# Changing a minibinder against FliW

A tryptophan on a short helix is the landmark of this site on the flagellar assembly factor FliW, from an unclassified Ignavibacteriota bacterium. Around it lie isoleucines, the edge of a β-sheet and loops rich in glutamate. The binder is a 72-residue miniprotein that meets this surface with a strand and two helices.

The target sequence, which may be a single domain of the protein: MEKQEVTLLKIKTLHFGEIEIENDKIFHFPDGLLGFENFNNFVLINHEETEPLRWLISIDDPTIGFPLINPWIVDIKYNPGKSIDLETEAAFVVITLGNKERVMTANMKAPLVLGVETREGRQIVMSSDKYSTKQPVIHTTSEEV

The starting binder: GKVRRLIFLGGEELFLNYMKENAILLTKYGKGNEENLKKLLKIFKKLKKKYKDKEELIEAMIKIVEEELKKQ

The predicted pose of the binder on its target:
């Protein structure tokens, strides 16, 4: 009878309405995200209508959310090196959504790294100067994913 | 599709979803990435042992990667 540490949290999110969250779905970012260092608890959501984006929603302030994408969708040659252990961690990059004046961009310089079993996350800054904080994300007629 | 379907990606489900996406991307766009395909294959073989309740899904991904390696 080992049930208890699971609790349901109700939060009202900006984009998904009210959701109930089991505590075993929460990712902990000890240092937060760049520019959001005071936000330490997140859930990661797959929303079918916005695939391949994933949504990282703050539990601490549910009006705050970050659309994420797999960096290999943006650049198949993306190489985080030893900063990410592919056996135990997943990498995502933060998307800045586009509008009529700006194209969608991805921050390839500062990926988020999510530990699968630990449910700990961190945002790292790549040491290579070849990665941009505002890499254009362009979908053409040669859609390959 | 229905807007109300939200899936919380925690732990195993996140990782399997992520690795499936990686396999597809490498097999479609990763020509000349033999080293990454071999690394991914090694990871899937470990995952197959770890996630026995998902063995069929992981074996399907192994076959996709193996077929792409033959084309290299």
């Amino acid at each position: 009878m080992e049930k208890q540490e699971v609790t349901l949290l109700k939060i009202k999110t900006l984009h998904f309405g009210e959701i109930e969250i089991e505590n075993d779905k929460i990712f902990h970012f000890p240092d937060g995200l760049l520019g959001f260092e005071n936000f330490n608890n997140f859930v990661l959501i797959n929303h079918e209508e916005t695939e391949p984006l994933r949504w990282l929603i703050s539990i601490d302030d549910p009006t705050i959310g970050f659309p994420l994408i797999n960096p290999w969708i943006v650049d198949i040659k993306y190489n985080p090196g030893k900063s990410i252990d592919l056996e135990t961690e997943a990498a995502f990059v933060v998307i800045t959504l586009g509008n009529k004046e700006r194209v969608m961009t991805a921050n390839m310089k500062a990926p988020l790294v999510l530990g699968v079993e630990t449910r700990e996350g961190r945002q790292i800054v790549m040491s290579s100067d070849k990665y941009s904080t505002k890499q254009p994300v362009i979908h053409t007629t040669s859609e390959e994913v | 599709g229905k807007v109300r379907r939200l899936i919380f990606l925690g732990g195993e489900e996140l990782f399997l979803n992520y690795m499936k996406e990686n396999a597809i991307l490498l097999t479609k766009y990763g020509k000349g990435n033999e080293e990454n395909l071999k690394k991914l294959l090694k990871i899937f073989k470990k995952l197959k042992k770890k996630y026995k309740d998902k063995e069929e899904l992981i074996e399907a991904m192994i076959k996709i990667v193996e077929e792409e390696l033959k084309k290299q």

Every structure and binding effect described here comes from prediction, and none has been measured. A script chooses the changes, all of them in the binder. Each mutant is built on and compared with the working design, the best one up to that point.

## The first helix and its flanking loops

Glycine 30 to phenylalanine is predicted to weaken binding to the target. Binder Gly30 sits in the loop after the first helix, where it just grazes target Ile76. With phenylalanine there, the binder cannot be placed on the target with confidence. Glycine allows backbone turns that other residues resist, so the loop may need that freedom, or it may lack room for a ring.

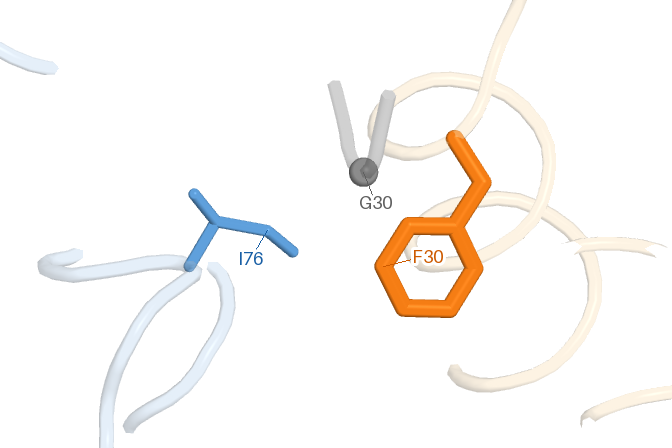
Glycine 30 to phenylalanine beside target Ile76, with the old side chain in gray, the new one in orange and the target's residues in blue. In every panel, a dashed line is a polar contact in that particular model; a bond that most other predictions lack is treated as absent in the text.

I'd call arginine 5 to asparagine, together with tyrosine 18 to valine, neutral for predicted binding. Binder Tyr18, on the first helix, lies against target Asn70, Ala90, Ala91 and Phe92 and hydrogen-bonds to the backbone of Ala91. Valine keeps only the nonpolar contacts with Ala90 and Phe92. In the loop before the binder's strand, Asn5 rests against target Glu48 as the arginine does and adds a backbone hydrogen bond to it. A gain at one position may offset a loss at the other. The working design keeps neither change.

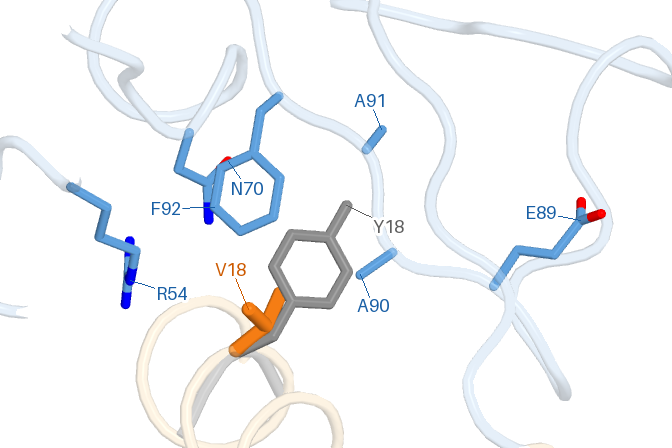
Tyrosine 18 to valine, with target Asn70, Ala90, Ala91 and Phe92.

The modeled complex suggests that leucine 25 to valine with glycine 30 to alanine loosens binding relative to the working design. Binder Leu25 reaches from the first helix to target Trp72 and Ile73, and the mutant has no dependable placement. Valine is shorter and less at home in a helix, but this is also another replacement of Gly30, so either change could be responsible.

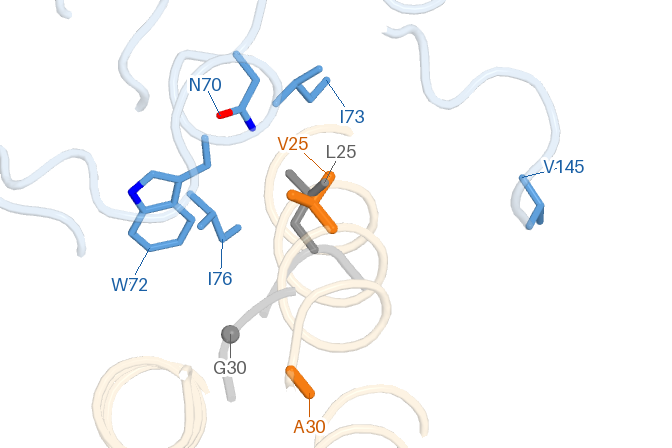
Leucine 25 to valine and glycine 30 to alanine, near target Trp72, Ile73 and Ile76.

Against the target, the tyrosine 29 to methionine mutant is predicted to perform on a par with the working design. At the end of the binder's first helix, methionine takes over the tyrosine's contact with target Ile76, so an aromatic ring seems unnecessary there. Elsewhere, binder Asn36 comes up against target Trp72, while binder Glu21 no longer nestles against target Asn70. Tyrosine stays.

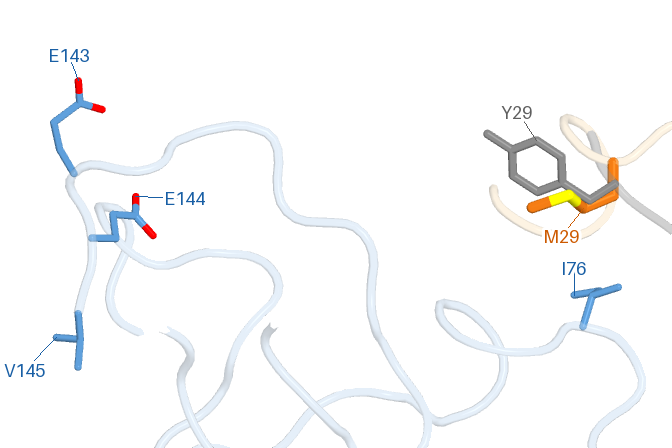
Tyrosine 29 to methionine, with target Ile76, Glu143, Glu144 and Val145.

Applied to the working design, tyrosine 29 to leucine disfavors binding in the model. Binder Leu29 holds no lasting contact with the target. Tyrosine and methionine both extend to target Ile76, and the shorter, branched leucine probably falls short. Reach seems to matter here as well as hydrophobicity.

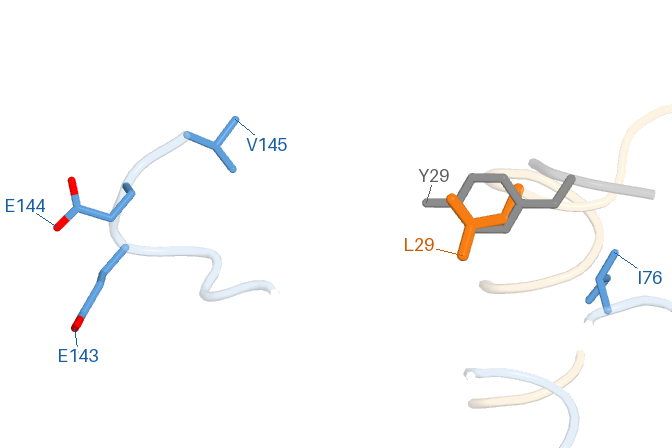
Tyrosine 29 to leucine, with target Ile76, Glu143, Glu144 and Val145.

What valine 3 to lysine plus glutamate 21 to tryptophan produces is weaker predicted binding. Binder position 3, in the opening loop, stays clear of the target in both forms. Binder Glu21, midway along the first helix, forms a salt bridge with target Arg54 and a hydrogen bond with target Asn70. Tryptophan gives these up and leans on target Pro52. A new salt bridge between binder Arg4 and target Glu49 does not make up the difference. The lost glutamate is the likelier cause, though it is not tested alone.

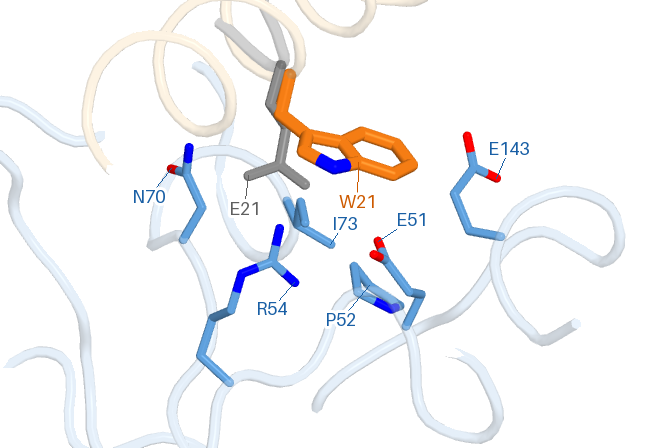
Glutamate 21 to tryptophan, among target Pro52, Arg54, Asn70 and Ile73.

## The strand and the start of the first helix

Leucine 6 to glutamine with leucine 14 to isoleucine leaves predicted binding about unchanged. On the binder's strand, Leu6 covers target Phe16, Ile45 and His47, whereas glutamine only brushes target Asn46. Early in the first helix, Leu14 fits among target Phe27, Leu44, Phe92 and Leu114, and isoleucine retains just Leu44.

Binder Leu9 also loses its backbone hydrogen bond to target Leu44 and its contacts with Leu44 and Asn46, while binder Phe15 picks up target Glu89. The contacts do not explain why so much loss costs so little. Both leucines remain in the working design.

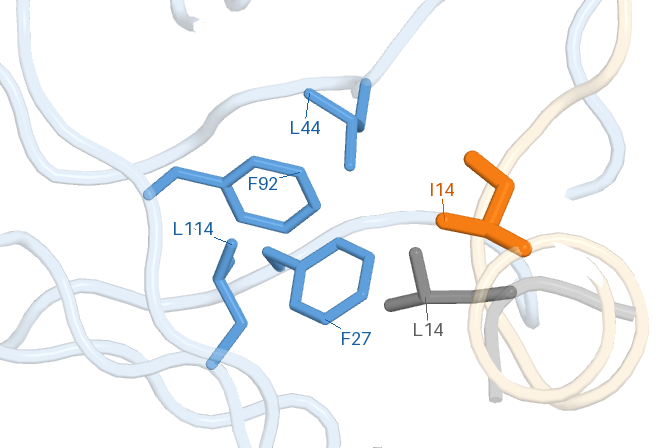
Leucine 14 to isoleucine, with target Phe27, Leu44, Phe92 and Leu114.

I'd call tyrosine 18 to glutamine a loser for predicted binding. The model finds no reliable arrangement of the complex once glutamine replaces the binder's ring over target Ala90, Ala91 and Phe92. Valine is tolerated here, at least alongside Asn5, which suggests that this patch needs a nonpolar partner more than it needs the tyrosine's hydrogen bond.

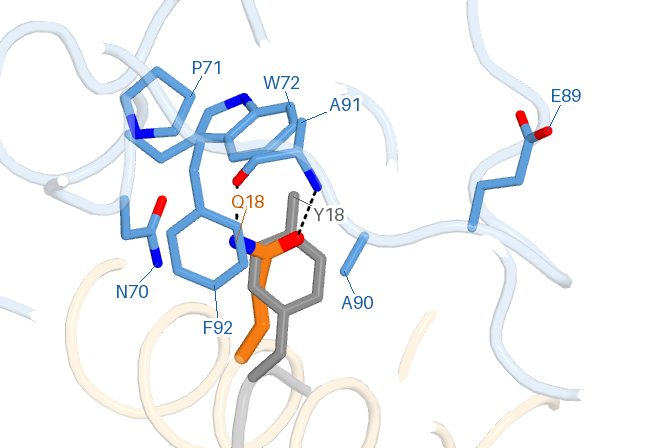
Tyrosine 18 to glutamine, near target Asn70, Ala90, Ala91 and Phe92.

The modeled complex suggests that valine 3 to histidine makes no real difference to binding. Neither side chain settles against the target from the binder's opening loop, and valine stays. This indifference fits the idea that the earlier mutant with Lys3 suffers mainly from its change at position 21.

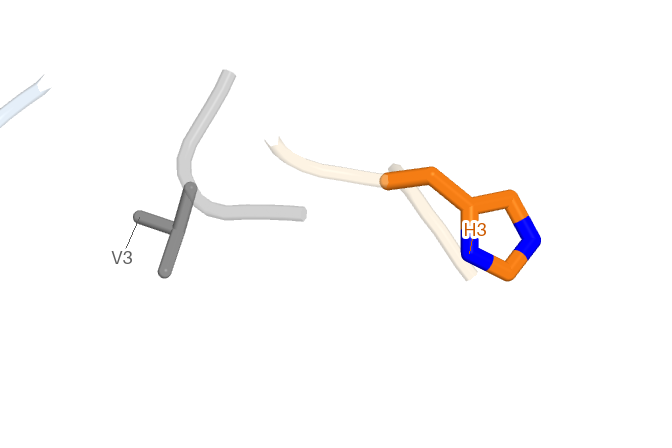
Valine 3 to histidine, with the old binder laid onto the new pose and no target residue close enough to draw.

## Polar side chains on the helices

Against the target, the asparagine 22 to aspartate mutant is predicted to perform far worse than the working design. Binder Asn22, on the first helix, hydrogen-bonds to target Asn70 and lies against Trp72. With aspartate, the binder's position becomes uncertain. The two side chains are nearly the same shape, but aspartate cannot donate a hydrogen bond and brings a negative charge up to the tryptophan ring. Either difference could account for the drop.

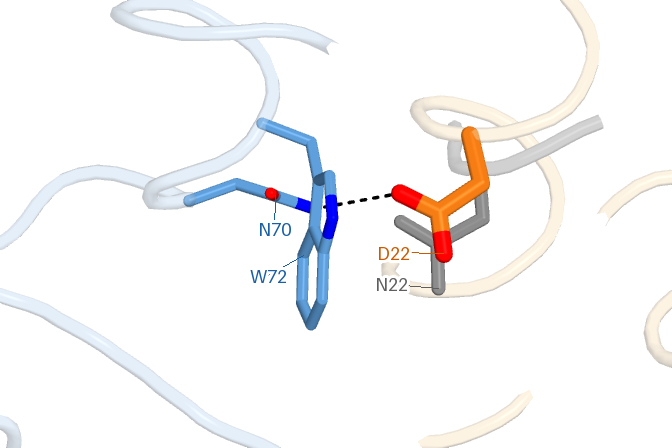
Asparagine 22 to aspartate, beside target Asn70 and Trp72.

Applied to the working design, asparagine 17 to valine strongly disfavors predicted binding. Binder Asn17 hydrogen-bonds from the first helix to target Arg54, and the mutant yields no trustworthy complex. Valine offers the arginine no polar partner, and its branching close to the backbone may also unsettle the helix.

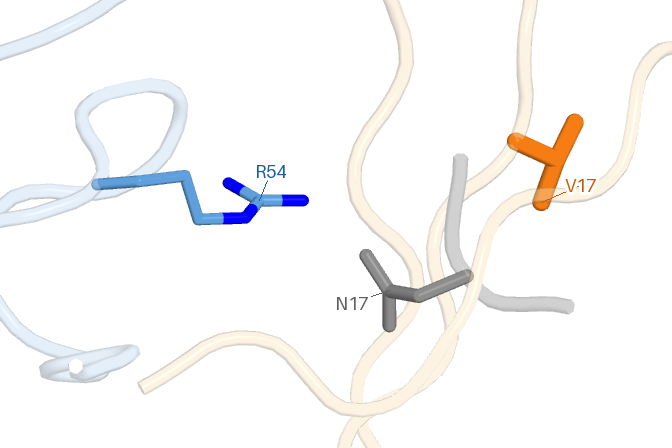
Asparagine 17 to valine near target Arg54, with the mutant laid onto the earlier design's pose.

What asparagine 36 to lysine produces is tighter predicted binding. Binder Asn36, on the second helix, has no regular partner on the target. Lysine is long enough to hydrogen-bond to the backbone of target Ile76, which plausibly secures this edge of the interface. Its positive charge also suits a generally acidic target. Lys36 enters the working design.

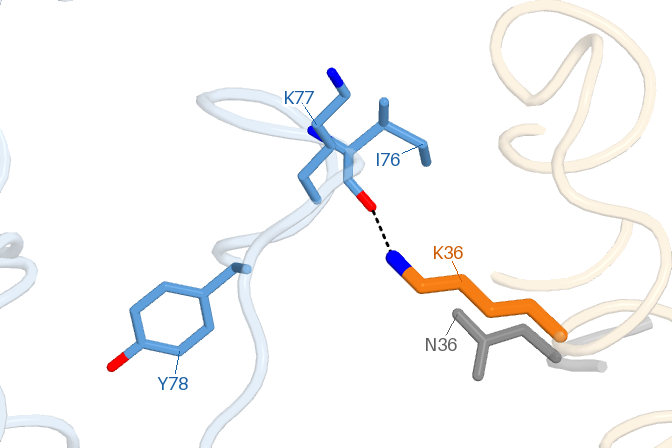
Asparagine 36 to lysine, with target Ile76, Lys77 and Tyr78.

## Along the sheet edge and around Arg54

Leucine 6 to isoleucine leaves modeled binding much as it is. From the binder's strand, isoleucine still covers target Phe16 and Ile45, though it lets go of His47. Together with the earlier glutamine mutant, this suggests a forgiving position. The working design keeps leucine.

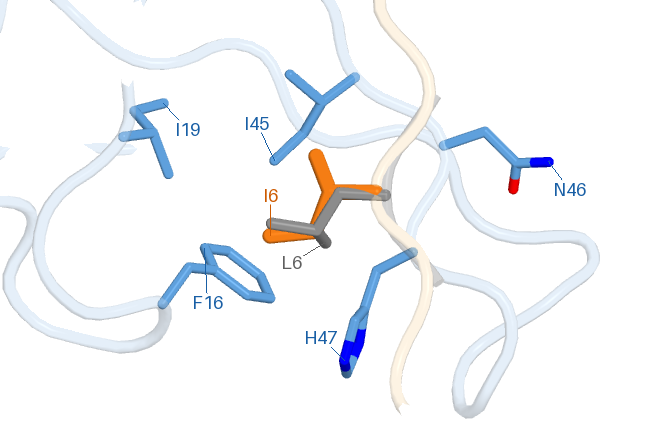
Leucine 6 to isoleucine, with target Phe16, Ile45 and His47.

I'd call arginine 5 to tryptophan, paired with glutamate 21 to histidine, a loser for predicted binding. In the current working design, binder Arg5 makes a backbone hydrogen bond with target Glu48. Tryptophan loses it and merely skims target Asn46, His47 and Glu48. Binder His21 only grazes target Asn70, without the glutamate's hydrogen bond or its salt bridge to target Arg54. Both mutants lacking Glu21 fare worse, which points to its charge, although each carries a second change.

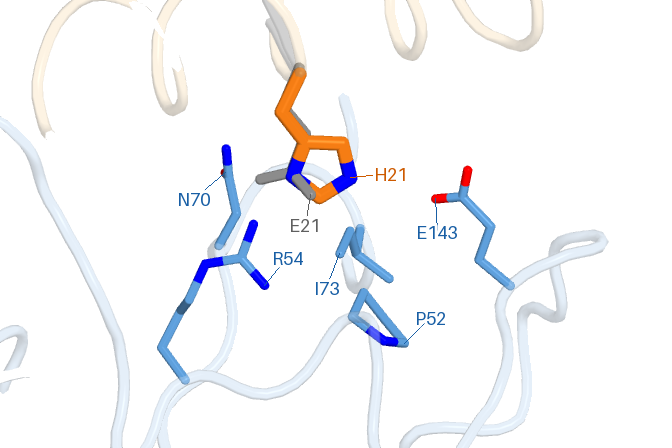
Glutamate 21 to histidine, among target Pro52, Arg54, Asn70 and Ile73.

The modeled complex suggests that phenylalanine 8 to valine with asparagine 17 to glutamine tightens binding. On the binder's strand, Phe8 spreads across target Ile19, Ile21, Lys25, Val43 and Ile45, and valine keeps only Lys25. Binder Gln17 makes light contact with target Asn46 and Arg54 in place of the asparagine's hydrogen bond. Elsewhere, binder Leu6 gains target Ile19 and binder Lys36 gains target Trp72.

The contacts at the changed positions do not explain the improvement. Valine favors strands, and glutamine suits a helix while remaining polar, so the binder may hold its shape better. Both changes are carried forward, with the credit unresolved.

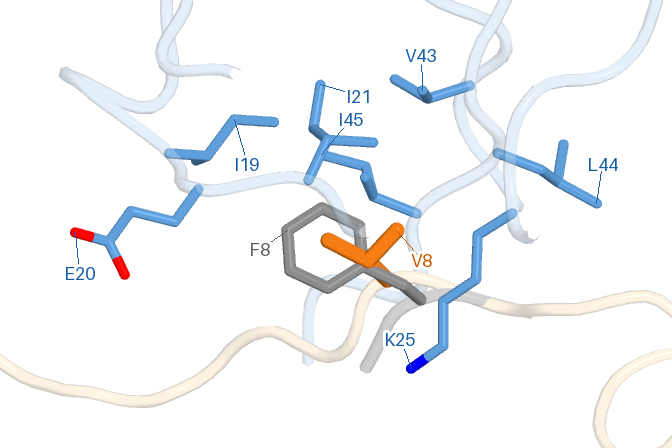
Phenylalanine 8 to valine, with target Ile19, Ile21, Lys25, Val43 and Ile45.

## The first helix and the loop leading into it

Against the target, the leucine 26 to tryptophan mutant is predicted to perform worse than the working design. Either side chain reaches from the binder's first helix to target Trp72 and Ile76, so the differences lie elsewhere. Binder Tyr29 regains target Ile76, a contact that has lapsed in the working design. But binder Asn22 slips off target Trp72, and binder Arg5 loses its contact and salt bridge with target Glu49. The bulky double ring may push the binder slightly out of place.

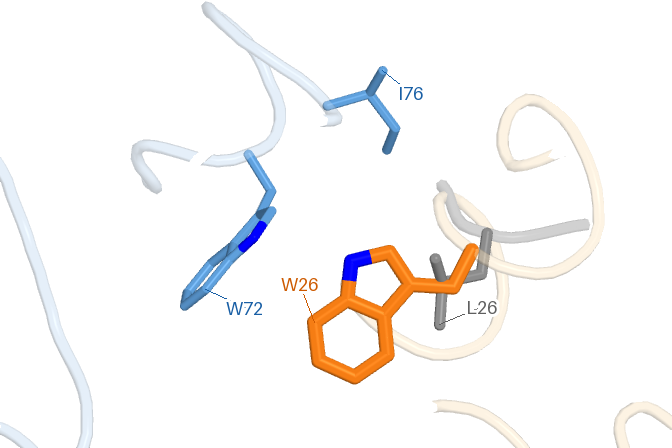
Leucine 26 to tryptophan, against target Trp72 and Ile76.

Applied to the working design, methionine 19 to leucine favors binding in the model. Binder position 19 is on the first helix and has no sustained contact with the target before or after. The one gain is binder Tyr29 returning to target Ile76. The effect is presumably indirect, with the less flexible leucine perhaps steadying the binder's own fold. Leu19 is carried forward.

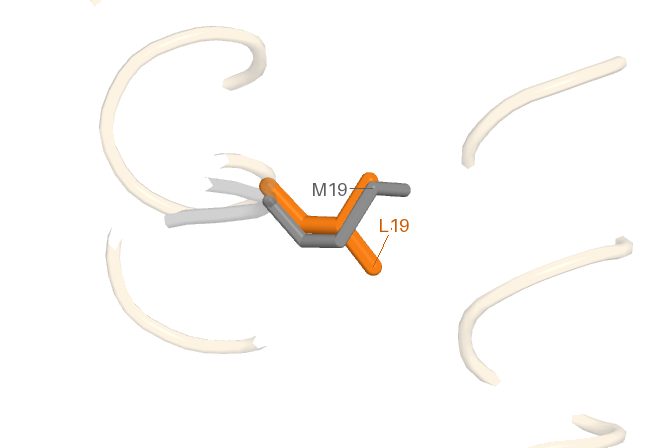
Methionine 19 to leucine, with no target residue close enough to draw.

What glycine 10 to alanine plus leucine 26 to phenylalanine produces is tighter predicted binding. In the loop after the binder's strand, alanine's methyl group turns a glancing approach to target Lys25 and Phe27 into close packing. Binder Leu26 by now touches only target Trp72, and phenylalanine spans both Trp72 and Ile76.

Binder Tyr18 gains packing against target Ala91 and loses it against Asn70. Binder Lys42 forms a salt bridge with target Glu87, while binder Asn22 and Lys36 part from target Trp72. A single ring may fit at position 26 where tryptophan is too large, but Ala10 could equally supply the gain. The working design takes both changes.

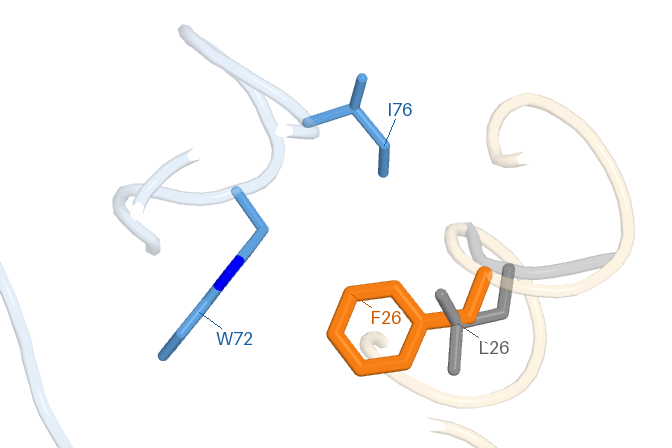
Leucine 26 to phenylalanine, against target Trp72 and Ile76.

## The interface as a whole

This mutant is the best design overall. It carries Val8, Ala10, Gln17, Leu19, Phe26 and Lys36, its modeled interface is confident, and its predicted binding is far better than that of the starting binder.

Its sequence: GKVRRLIVLAGEELFLQYLKENAILFTKYGKGNEEKLKKLLKIFKKLKKKYKDKEELIEAMIKIVEEELKKQ

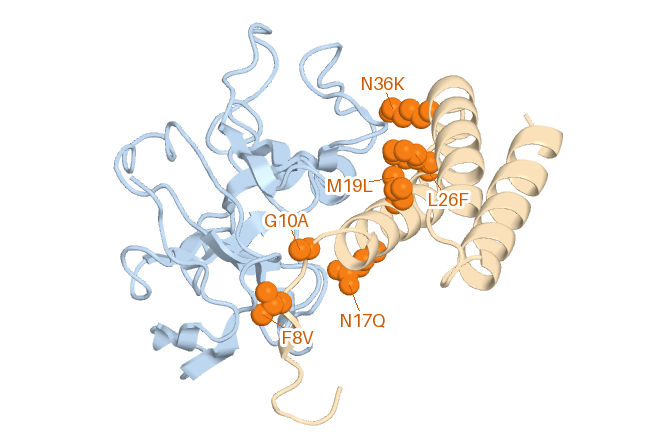
The whole final complex, with the target in pale blue, the binder in pale orange and the side chains that differ from the start as orange spheres.

The predictions favor a binder that pairs with the target's sheet edge, through backbone hydrogen bonds from binder Arg5, Ile7 and Leu9 to target Glu48, Asn46 and Leu44. Modest nonpolar side chains at binder positions 6, 8 and 10 are enough beside that pairing. On the first helix, Leu14 and Tyr18 cover the nonpolar patch from target Phe27 to Ala91, and Phe15 lies against target Glu87, Thr88 and Val116. Leu25 and Phe26 meet target Trp72, Ile73 and Ile76, and position 29 does best with a long side chain.

Between these patches, the models prefer specific polar partners for target Arg54 and Asn70: an amide at binder position 17, glutamate at 21 and neutral asparagine at 22. In the final complex, Gln17 hydrogen-bonds to target Arg54. On the second helix, binder Lys42 and Lys46 pair with target Glu87, Lys50 pairs with target Glu117, and Ile43 rests on target Leu86. Lysine is also favored at binder position 36, although its contacts do not persist in the final model.

In the binder, the predictions argue most strongly against aspartate at 22 and valine at 17. They also discourage glutamine at 18, tryptophan at 26, leucine at 29 and phenylalanine at 30. With less certainty, because the evidence comes from paired changes, they favor leaving Glu21 and Leu25 in place.